Substitutions in a minibinder against an SCP2 sterol-binding domain-containing protein

The target is an SCP2 sterol-binding domain-containing protein from a Candidatus Helarchaeota archaeon.

Target sequence: MDEIKGLVDRIYTDSNLKAEVASWIDKYDGKIIEFQIGESSISVILTKERWKLIEDSYPSPDVTFISSKEVFTDLIKGSLKISQGLKGEKLQVYGNFHDLKEFFEIIKKGR

Starting binder sequence: DIDDEIDRLEREWDRRYNLLVENNKRIQERLRARATTPQQARLARELERQIFGSDPDPNSPFPPIDPNNPEEFDPAAAEAALDIAEAAIDAA

In silico complex, binder last:
């Protein structure tokens, strides 16, 4: 949870990464990503100007990501690809898969 | 042998996964291009949620695009869903 807060805060304090989020959002009013990591559910709301984290699930997110904490950490470090996690059944994705890929790509740039 | 069968299944999984990824990207790009007003953009986002399965609607005409099971991806069904969604955007 605190790892996600730190990563998203870094994105929105970096003008280049914030611009990439804005490009990803494009014509939409925002993007909502729900993370179910281990036993925790959190939701991240992203707009062109700001972000918000909710320590709970969100009704009708754009995408829901489900994994163990270890798998999530490996994805953020870049030692595991999303495709490898899906093929190995180490993670599950429901909703707009492209939104999940965009989020992780921007996260990787801010490491 | 078992190793050859595993290799074959992995290649088929990769092939279907890539088709799914390419179609997901194309659908999003086409809906965005069709949505020129704020009302159309709100509709396009809602249609993406229906097509990609993030907002279950029992009346949805869209088969879900499921990255957890890419071997079940049907490109023809995805194309039909996109045609329906584009027409809905045009009507709004």
């Amino acid at each position: 949870m605190d790892e996600i807060k730190g990563l998203v805060d870094r994105i929105y304090t970096d003008s280049n990464l914030k611009a990439e989020v804005a490009s990803w959002i494009d014509k939409y009013d925002g993007k909502i990503i729900e993370f179910q990591i281990g036993e925790s559910s959190i939701s991240v709301i992203l707009t062109k100007e700001r972000w918000k984290l909710i320590e709970d699930s969100y009704p009708s997110p754009d995408v829901t990501f489900i994994s163990s904490k270890e798998v999530f950490t490996d994805l953020i470090k870049g030692s595991l690809k999303i495709s490898q996690g899906l093929k190995g059944e180490k993670l599950q994705v429901y909703g707009n898969f492209h939104d999940l890929k965009e989020f992780f790509e921007i996260i990787k740039k801010g490491r | 042998d078992i190793d050859d069968e595993i290799d074959r299944l992995e290649r088929e999984w990769d092939r279907r996964y890539n088709l799914l990824v390419e179609n997901n990207k194309r659908i999003q790009e086409r809906l965005r291009a069709r949505a020129t007003t704020p009302q159309q953009a709100r509709l396009a986002r809602e249609l993406e949620r229906q097509i990609f399965g993030s907002d279950p609607d029992p009346n949805s005409p869209f088969p879900p695009i499921d990255p957890n099971n890419p071997e079940e991806f049907d490109p023809a069904a995805a194309e039909a869903a996109l045609d329906i969604a584009e027409a809905a955007i045009d009507a709004a």

All structures and binding effects described here are computed, and none is measured.

1. Binder substitution F52->D is predicted to be strongly unfavorable. In helix 2, F52 rests against target G95 and N96, whereas the aspartate variant cannot be placed reliably on the target. A short, charged side chain is probably a poor replacement for a ring covering this loop.

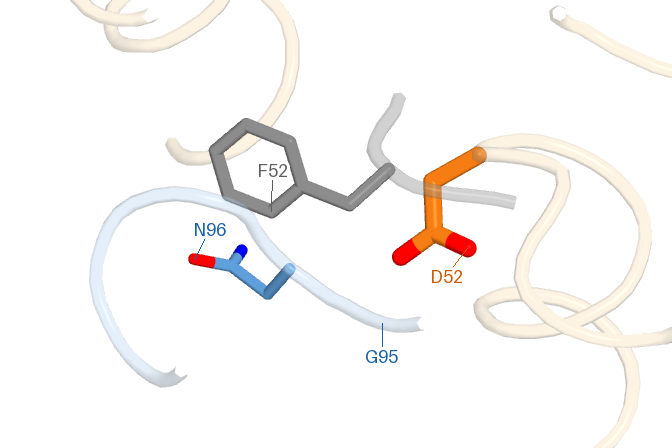
F52->D near target G95 and N96, with the old side chain gray, the new one orange and target residues blue. Only one of the repeated predictions is pictured each time, with dashes for its possible hydrogen bonds; some don't hold up in repeat predictions, and the text doesn't count them.

2. According to the structural model, D14->A greatly decreases binding to the target. D14, in binder helix 1, forms a salt bridge with target K87. Alanine cannot pair with lysine, and no dependable complex emerges, suggesting that this bridge helps anchor the helix.

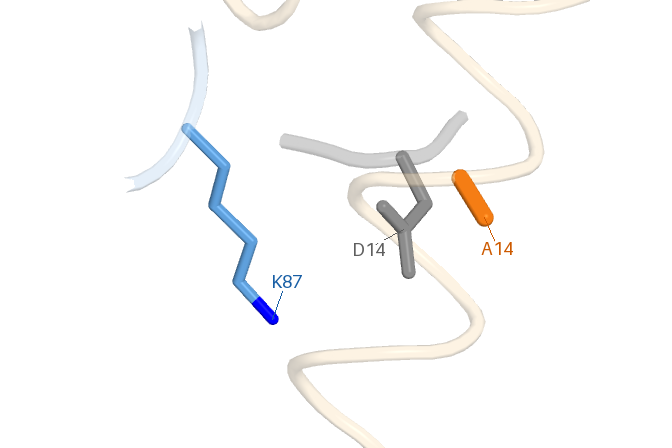
D14->A beside target K87.

3. On this prediction, E48->L would make binding much weaker. E48, in binder helix 2, lies against target Y28 and hydrogen bonds to both it and target N96. The variant's position on the target is uncertain. Leucine offers bulk but no polar group, so the hydrogen bonds are the likely loss.

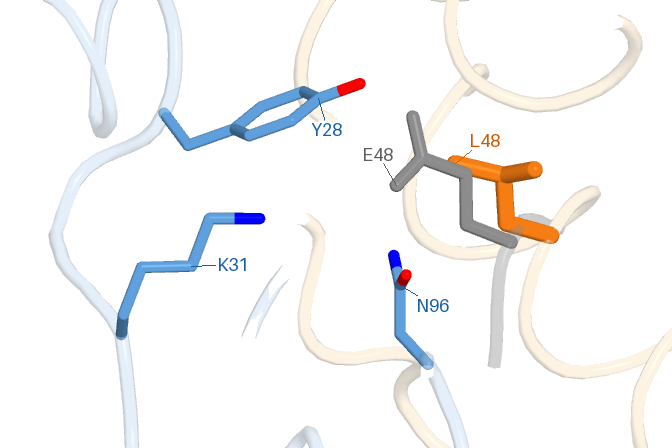
E48->L laid onto the earlier design's pose, with target Y28, K31 and N96.

4. For W13->H, the predicted effect is strongly unfavorable. The tryptophan in binder helix 1 spans S83, L86 and K87 on a target helix. With histidine, the model finds no convincing arrangement, perhaps because the smaller, more polar ring cannot cover that surface.

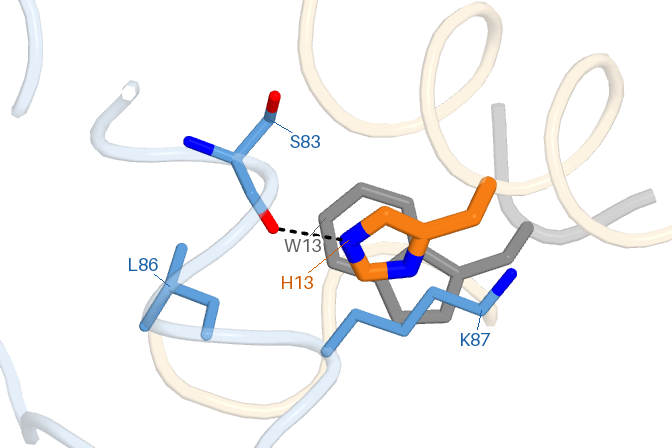
W13->H with target S83, L86 and K87.

5. In the structural model, R45->Y sharply decreases binding. From binder helix 2, R45 leans on target Y28, forms salt bridges with target D29 and D62, and hydrogen bonds to the backbone of target G30. The variant has no reliable placement, and a neutral, rigid ring seems ill suited to this acidic patch.

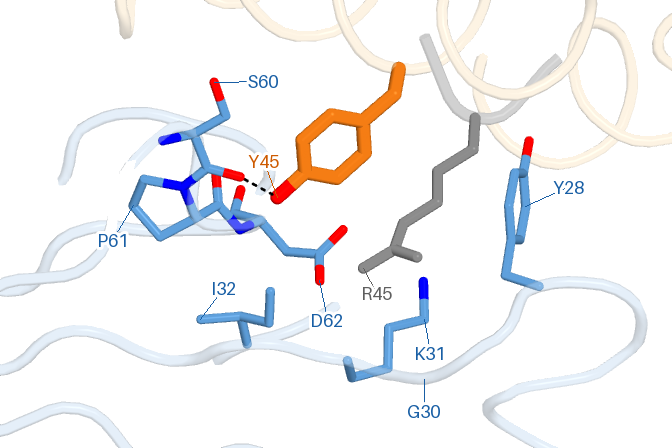
R45->Y among target Y28, G30, K31, I32, S60, P61 and D62.

6. On this prediction, Y17->L would make binding about the same. Y17, in binder helix 1, contacts target S83 and F97. Leucine keeps both and adds target L86, while binder E48 loses its hydrogen bond to target N96. An aliphatic side chain apparently serves here too, but with no clear gain, tyrosine stays.

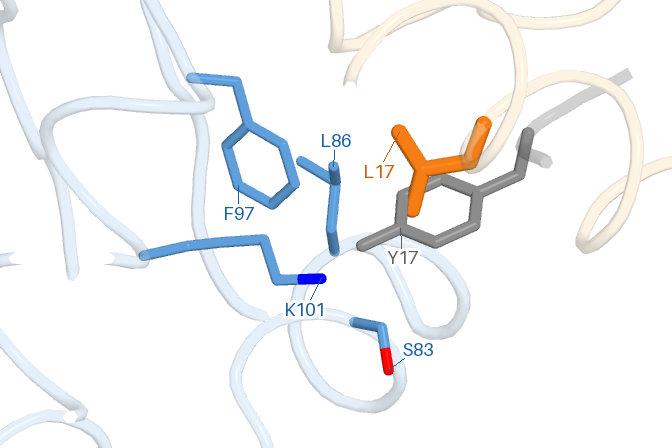
Y17->L with target S83, L86, F97 and K101.

7. R45->K has essentially no predicted effect. Lysine preserves the contacts with target Y28, D29 and G30 but drops the salt bridge to target D62, and binder R32 loses its bridge to target D26. Set beside the tyrosine variant, this suggests that a long, positive side chain matters more than any single bridge. The starting binder remains the best design so far.

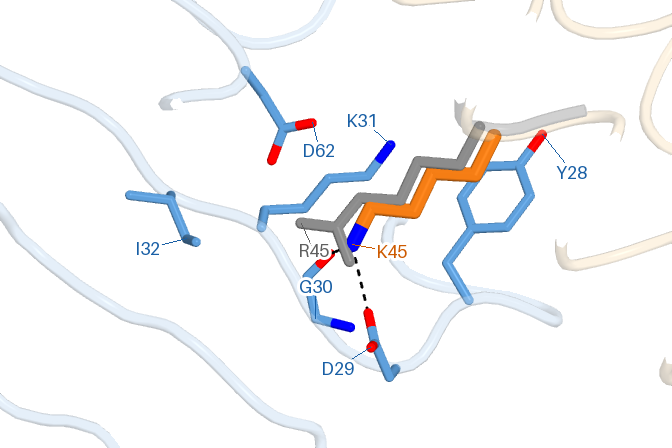
R45->K among target Y28, D29, G30, K31, I32 and D62.

8. According to the structural model, D14->E decreases binding to the target. Glutamate retains the charge that pairs with target K87, yet the complex becomes uncertain. The setback is smaller than with alanine, which suggests that both charge and side-chain length count.

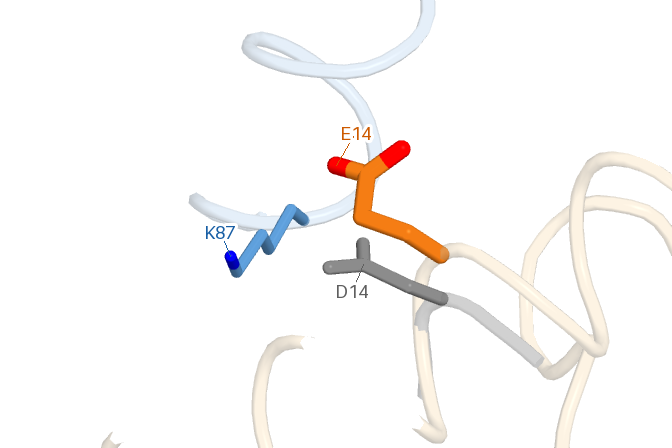
D14->E beside target K87.

9. On this prediction, R49->H would make binding stronger. R49, in binder helix 2, forms a salt bridge with target D62. Histidine instead sits against D62 and hydrogen bonds to both it and target S60, while binder Q28 gains a hydrogen bond to target D99. The compact polar ring may fit this loop more closely. This variant becomes the best design so far.

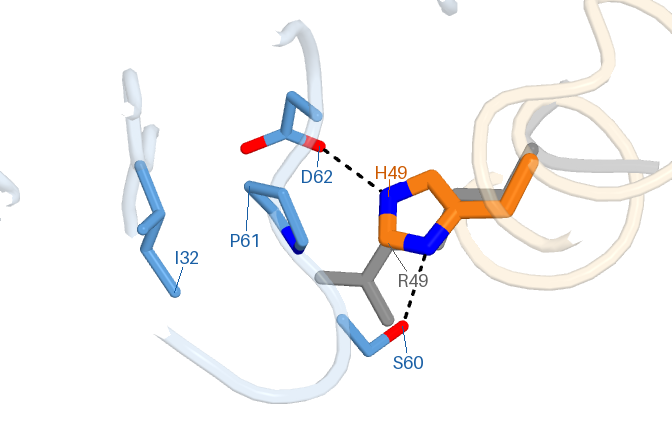
R49->H with target I32, S60, P61 and D62.

10. R32->E, added to the H49 design, is predicted to be favorable. This helix 1 position loses a hydrogen bond to the backbone of target W24 but keeps its backbone bond to target K27 and its contact with target Y28. It trades a like-charge neighbor, target K31, for another, target D26, so local charge does not readily explain the gain. The benefit may lie along the helix, where binder N24 and Q28 now hydrogen bond to target N96, and N24 also to the backbone of target F97. E32 is carried forward.

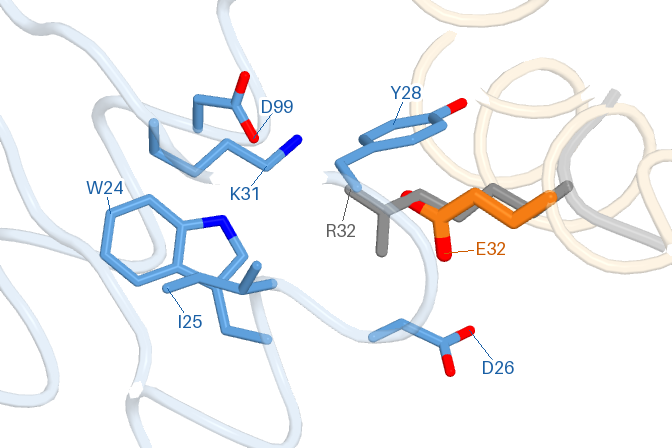
R32->E with target W24, I25, D26, Y28, K31 and D99.

11. According to the structural model, A35->E greatly decreases binding. A35, in a binder loop, hydrogen bonds to target K27 through its backbone, and the variant yields no trustworthy complex. Glutamate has the same backbone groups, so that contact does not explain the result.

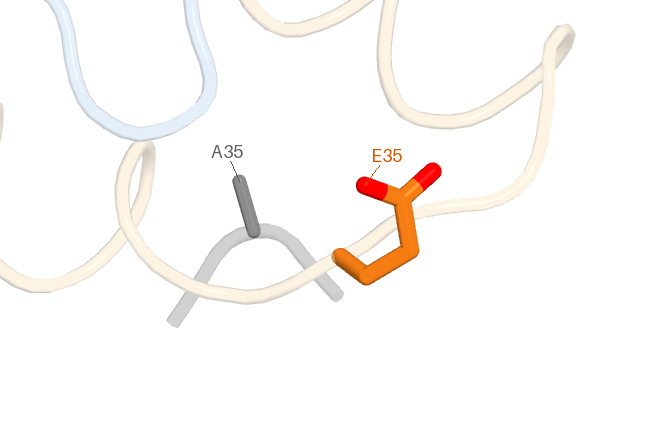
A35->E laid onto the earlier design's pose, with no target residue close enough to draw.

12. On this prediction, P67->F would make binding much weaker. The binder's loop proline nestles against target V93 and F97, while phenylalanine touches only F97. New contacts appear elsewhere, including binder S54 with target Y94, but binder N24 and Q28 lose their bonds to target N96, and binder V21 leaves target K101. The larger ring, or the loss of proline's rigidity, may shift the interface.

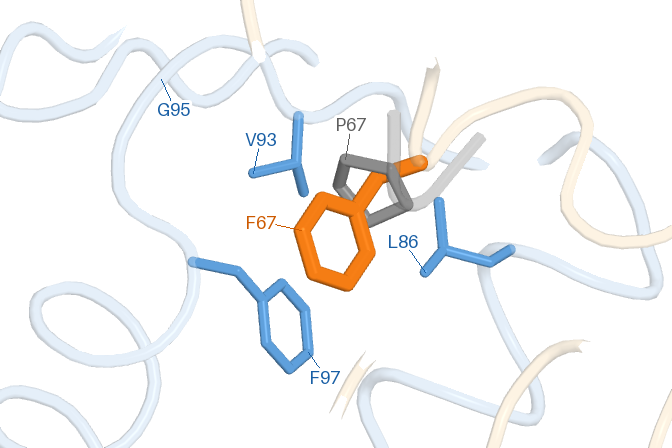
P67->F with target L86, V93, G95 and F97.

13. For N24->M, the prediction is strongly unfavorable. N24, in binder helix 1, hydrogen bonds to target N96 and the backbone of target F97. Methionine lacks the amide for these bonds, which is probably why the model cannot settle on a bound arrangement.

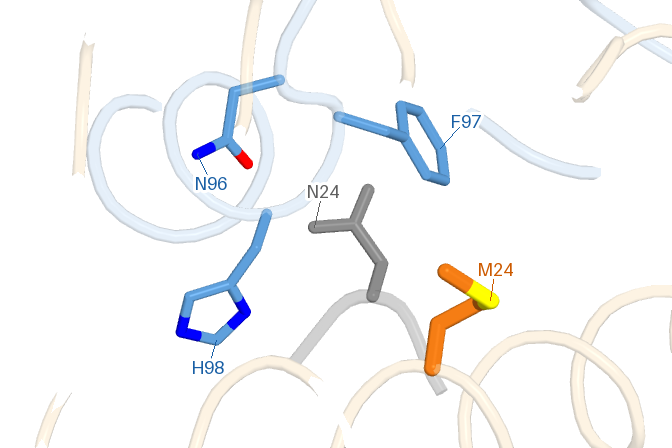
N24->M laid onto the earlier design's pose, with target N96, F97 and H98.

14. In the structural model, F52->L sharply decreases binding. Leucine still touches target N96 but loses both the packing and the backbone hydrogen bond with target G95. The bonds from binder N24 and Q28 to target N96 also disappear, as does that from N24 to target F97. The flat ring may help hold this loop against its polar partners.

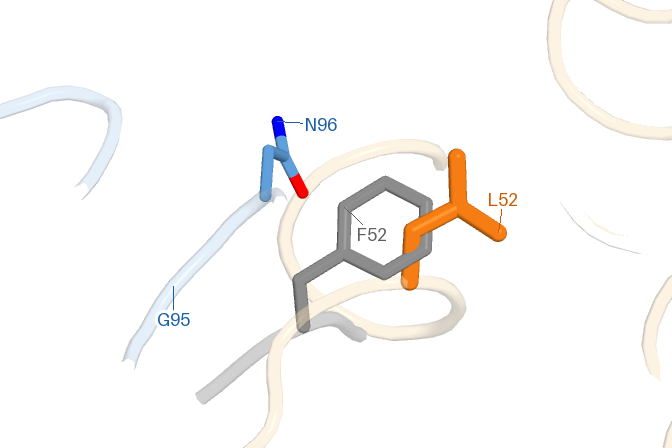
F52->L near target G95 and N96.

15. On this prediction, Q28->N in binder helix 1 would make binding stronger. Glutamine hydrogen bonds to target N96 and D99. Asparagine keeps the N96 bond, gives up D99 and settles against target H98, while binder A41 comes into contact with target Y28. The shorter amide may let the surfaces sit closer. N28 joins E32 and H49 in the best design so far.

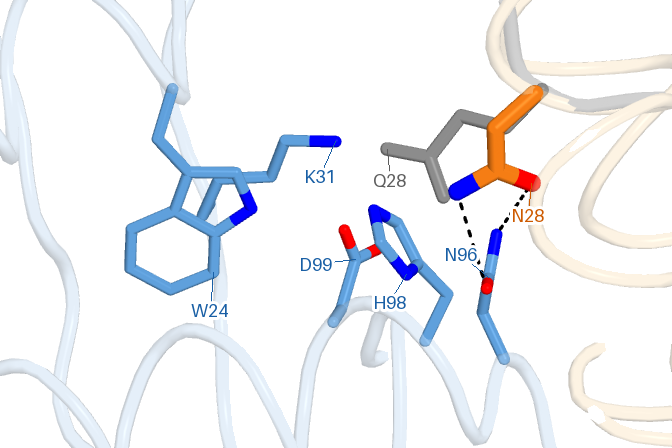
Q28->N with target W24, K31, N96, H98 and D99.

16. E32->Y is predicted to be strongly unfavorable. Binder E32 now lies along target D26, K27 and Y28, with hydrogen bonds to K27, whereas the tyrosine variant cannot be positioned with confidence. Simply removing the original arginine's charge is evidently not enough, and a rigid ring may fit this loop poorly.

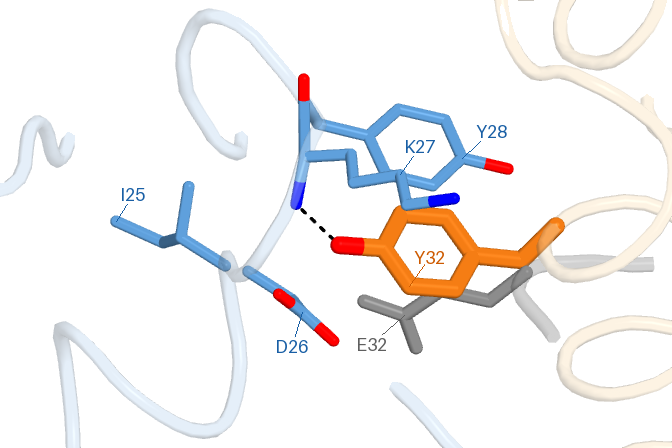
E32->Y with target I25, D26, K27 and Y28.

17. According to the structural model, K25->A leaves binding essentially unaffected. Both residues touch target H98 from binder helix 1, so the lysine's charged tip appears dispensable. The substitution is not carried forward.

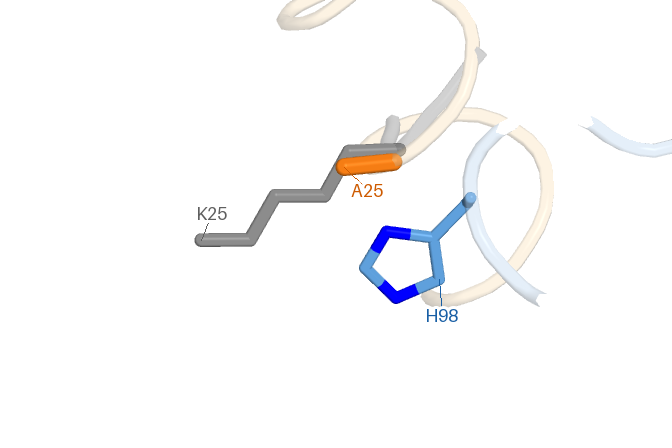
K25->A beside target H98.

18. On this prediction, R45->I would make binding much weaker. In the best design so far, R45 contacts target Y28, bonds to the backbone of target G30 and pairs with target D62. Isoleucine gives no dependable complex, again consistent with a need for reach and positive charge.

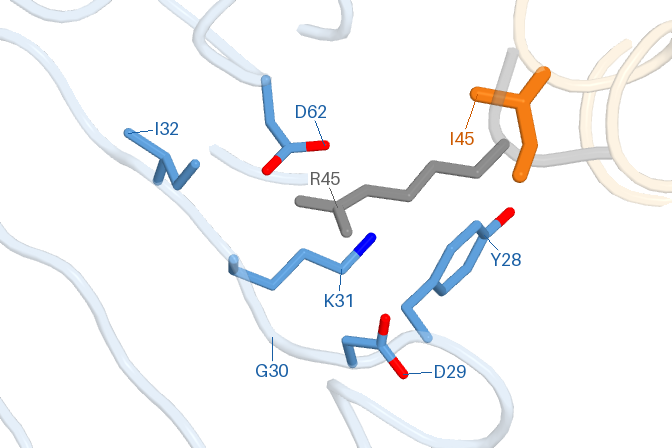
R45->I among target Y28, D29, G30, K31, I32 and D62.

19. F52->L, now in the design carrying N28, is predicted to be unfavorable. Leucine again keeps target N96 and loses target G95. Binder E48 loses its hydrogen bond to N96, though it also escapes the like charge of target D99. The penalty is smaller than before, but the ring is still preferred.

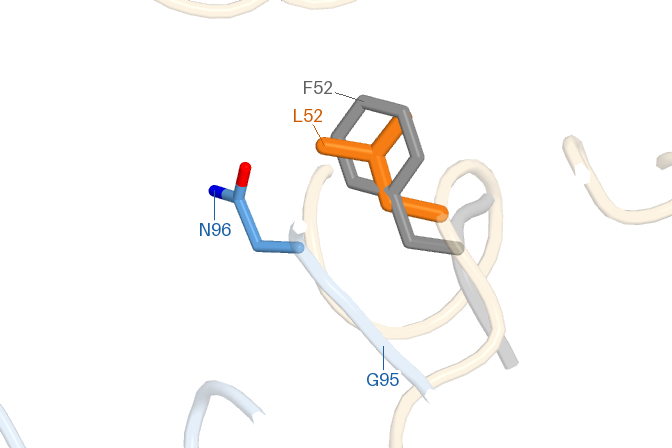
F52->L with target G95 and N96.

The best design overall carries Q28->N, R32->E and R49->H. It is predicted to bind far better than the starting binder, and its interface is modelled with confidence.

Final binder sequence: DIDDEIDRLEREWDRRYNLLVENNKRINERLEARATTPQQARLARELEHQIFGSDPDPNSPFPPIDPNNPEEFDPAAAEAALDIAEAAIDAA

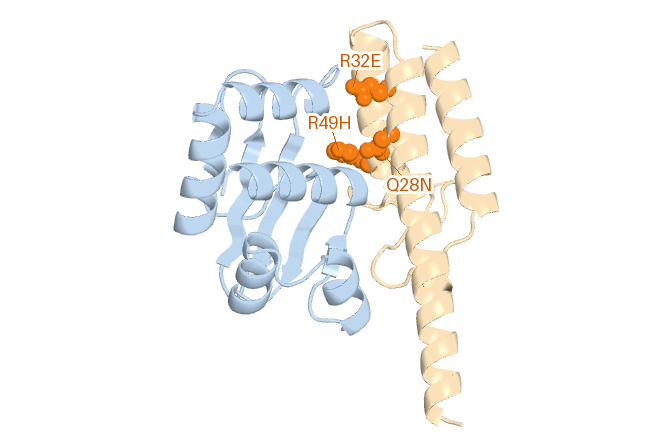
The final complex, with the target pale blue, the binder pale orange and side chains that differ from the start as orange spheres.

The predictions favor a binder that surrounds the target's G95 to H98 segment with both packing and hydrogen bonds. On the binder, that means phenylalanine at 52, asparagines at 24 and 28, proline at 67, and a glutamate at 48 that links target N96 and Y28. Near target D62, they favor a long, positive side chain at binder position 45, either arginine or lysine, and histidine at 49. Against the target helix bearing S83 to K87, they favor tryptophan at binder position 13 and aspartate at 14. At binder position 32, glutamate does better than arginine and far better than tyrosine, despite the nearby target D26.

Binder positions 17 and 25 appear more forgiving, accepting leucine and alanine respectively. The predictions argue against hydrophobic replacements for the polar side chains at binder positions 24, 45 and 48, against smaller residues in place of the rings at 13 and 52, against removing or lengthening the acid at 14, and against glutamate at 35 or phenylalanine at 67 in the loops.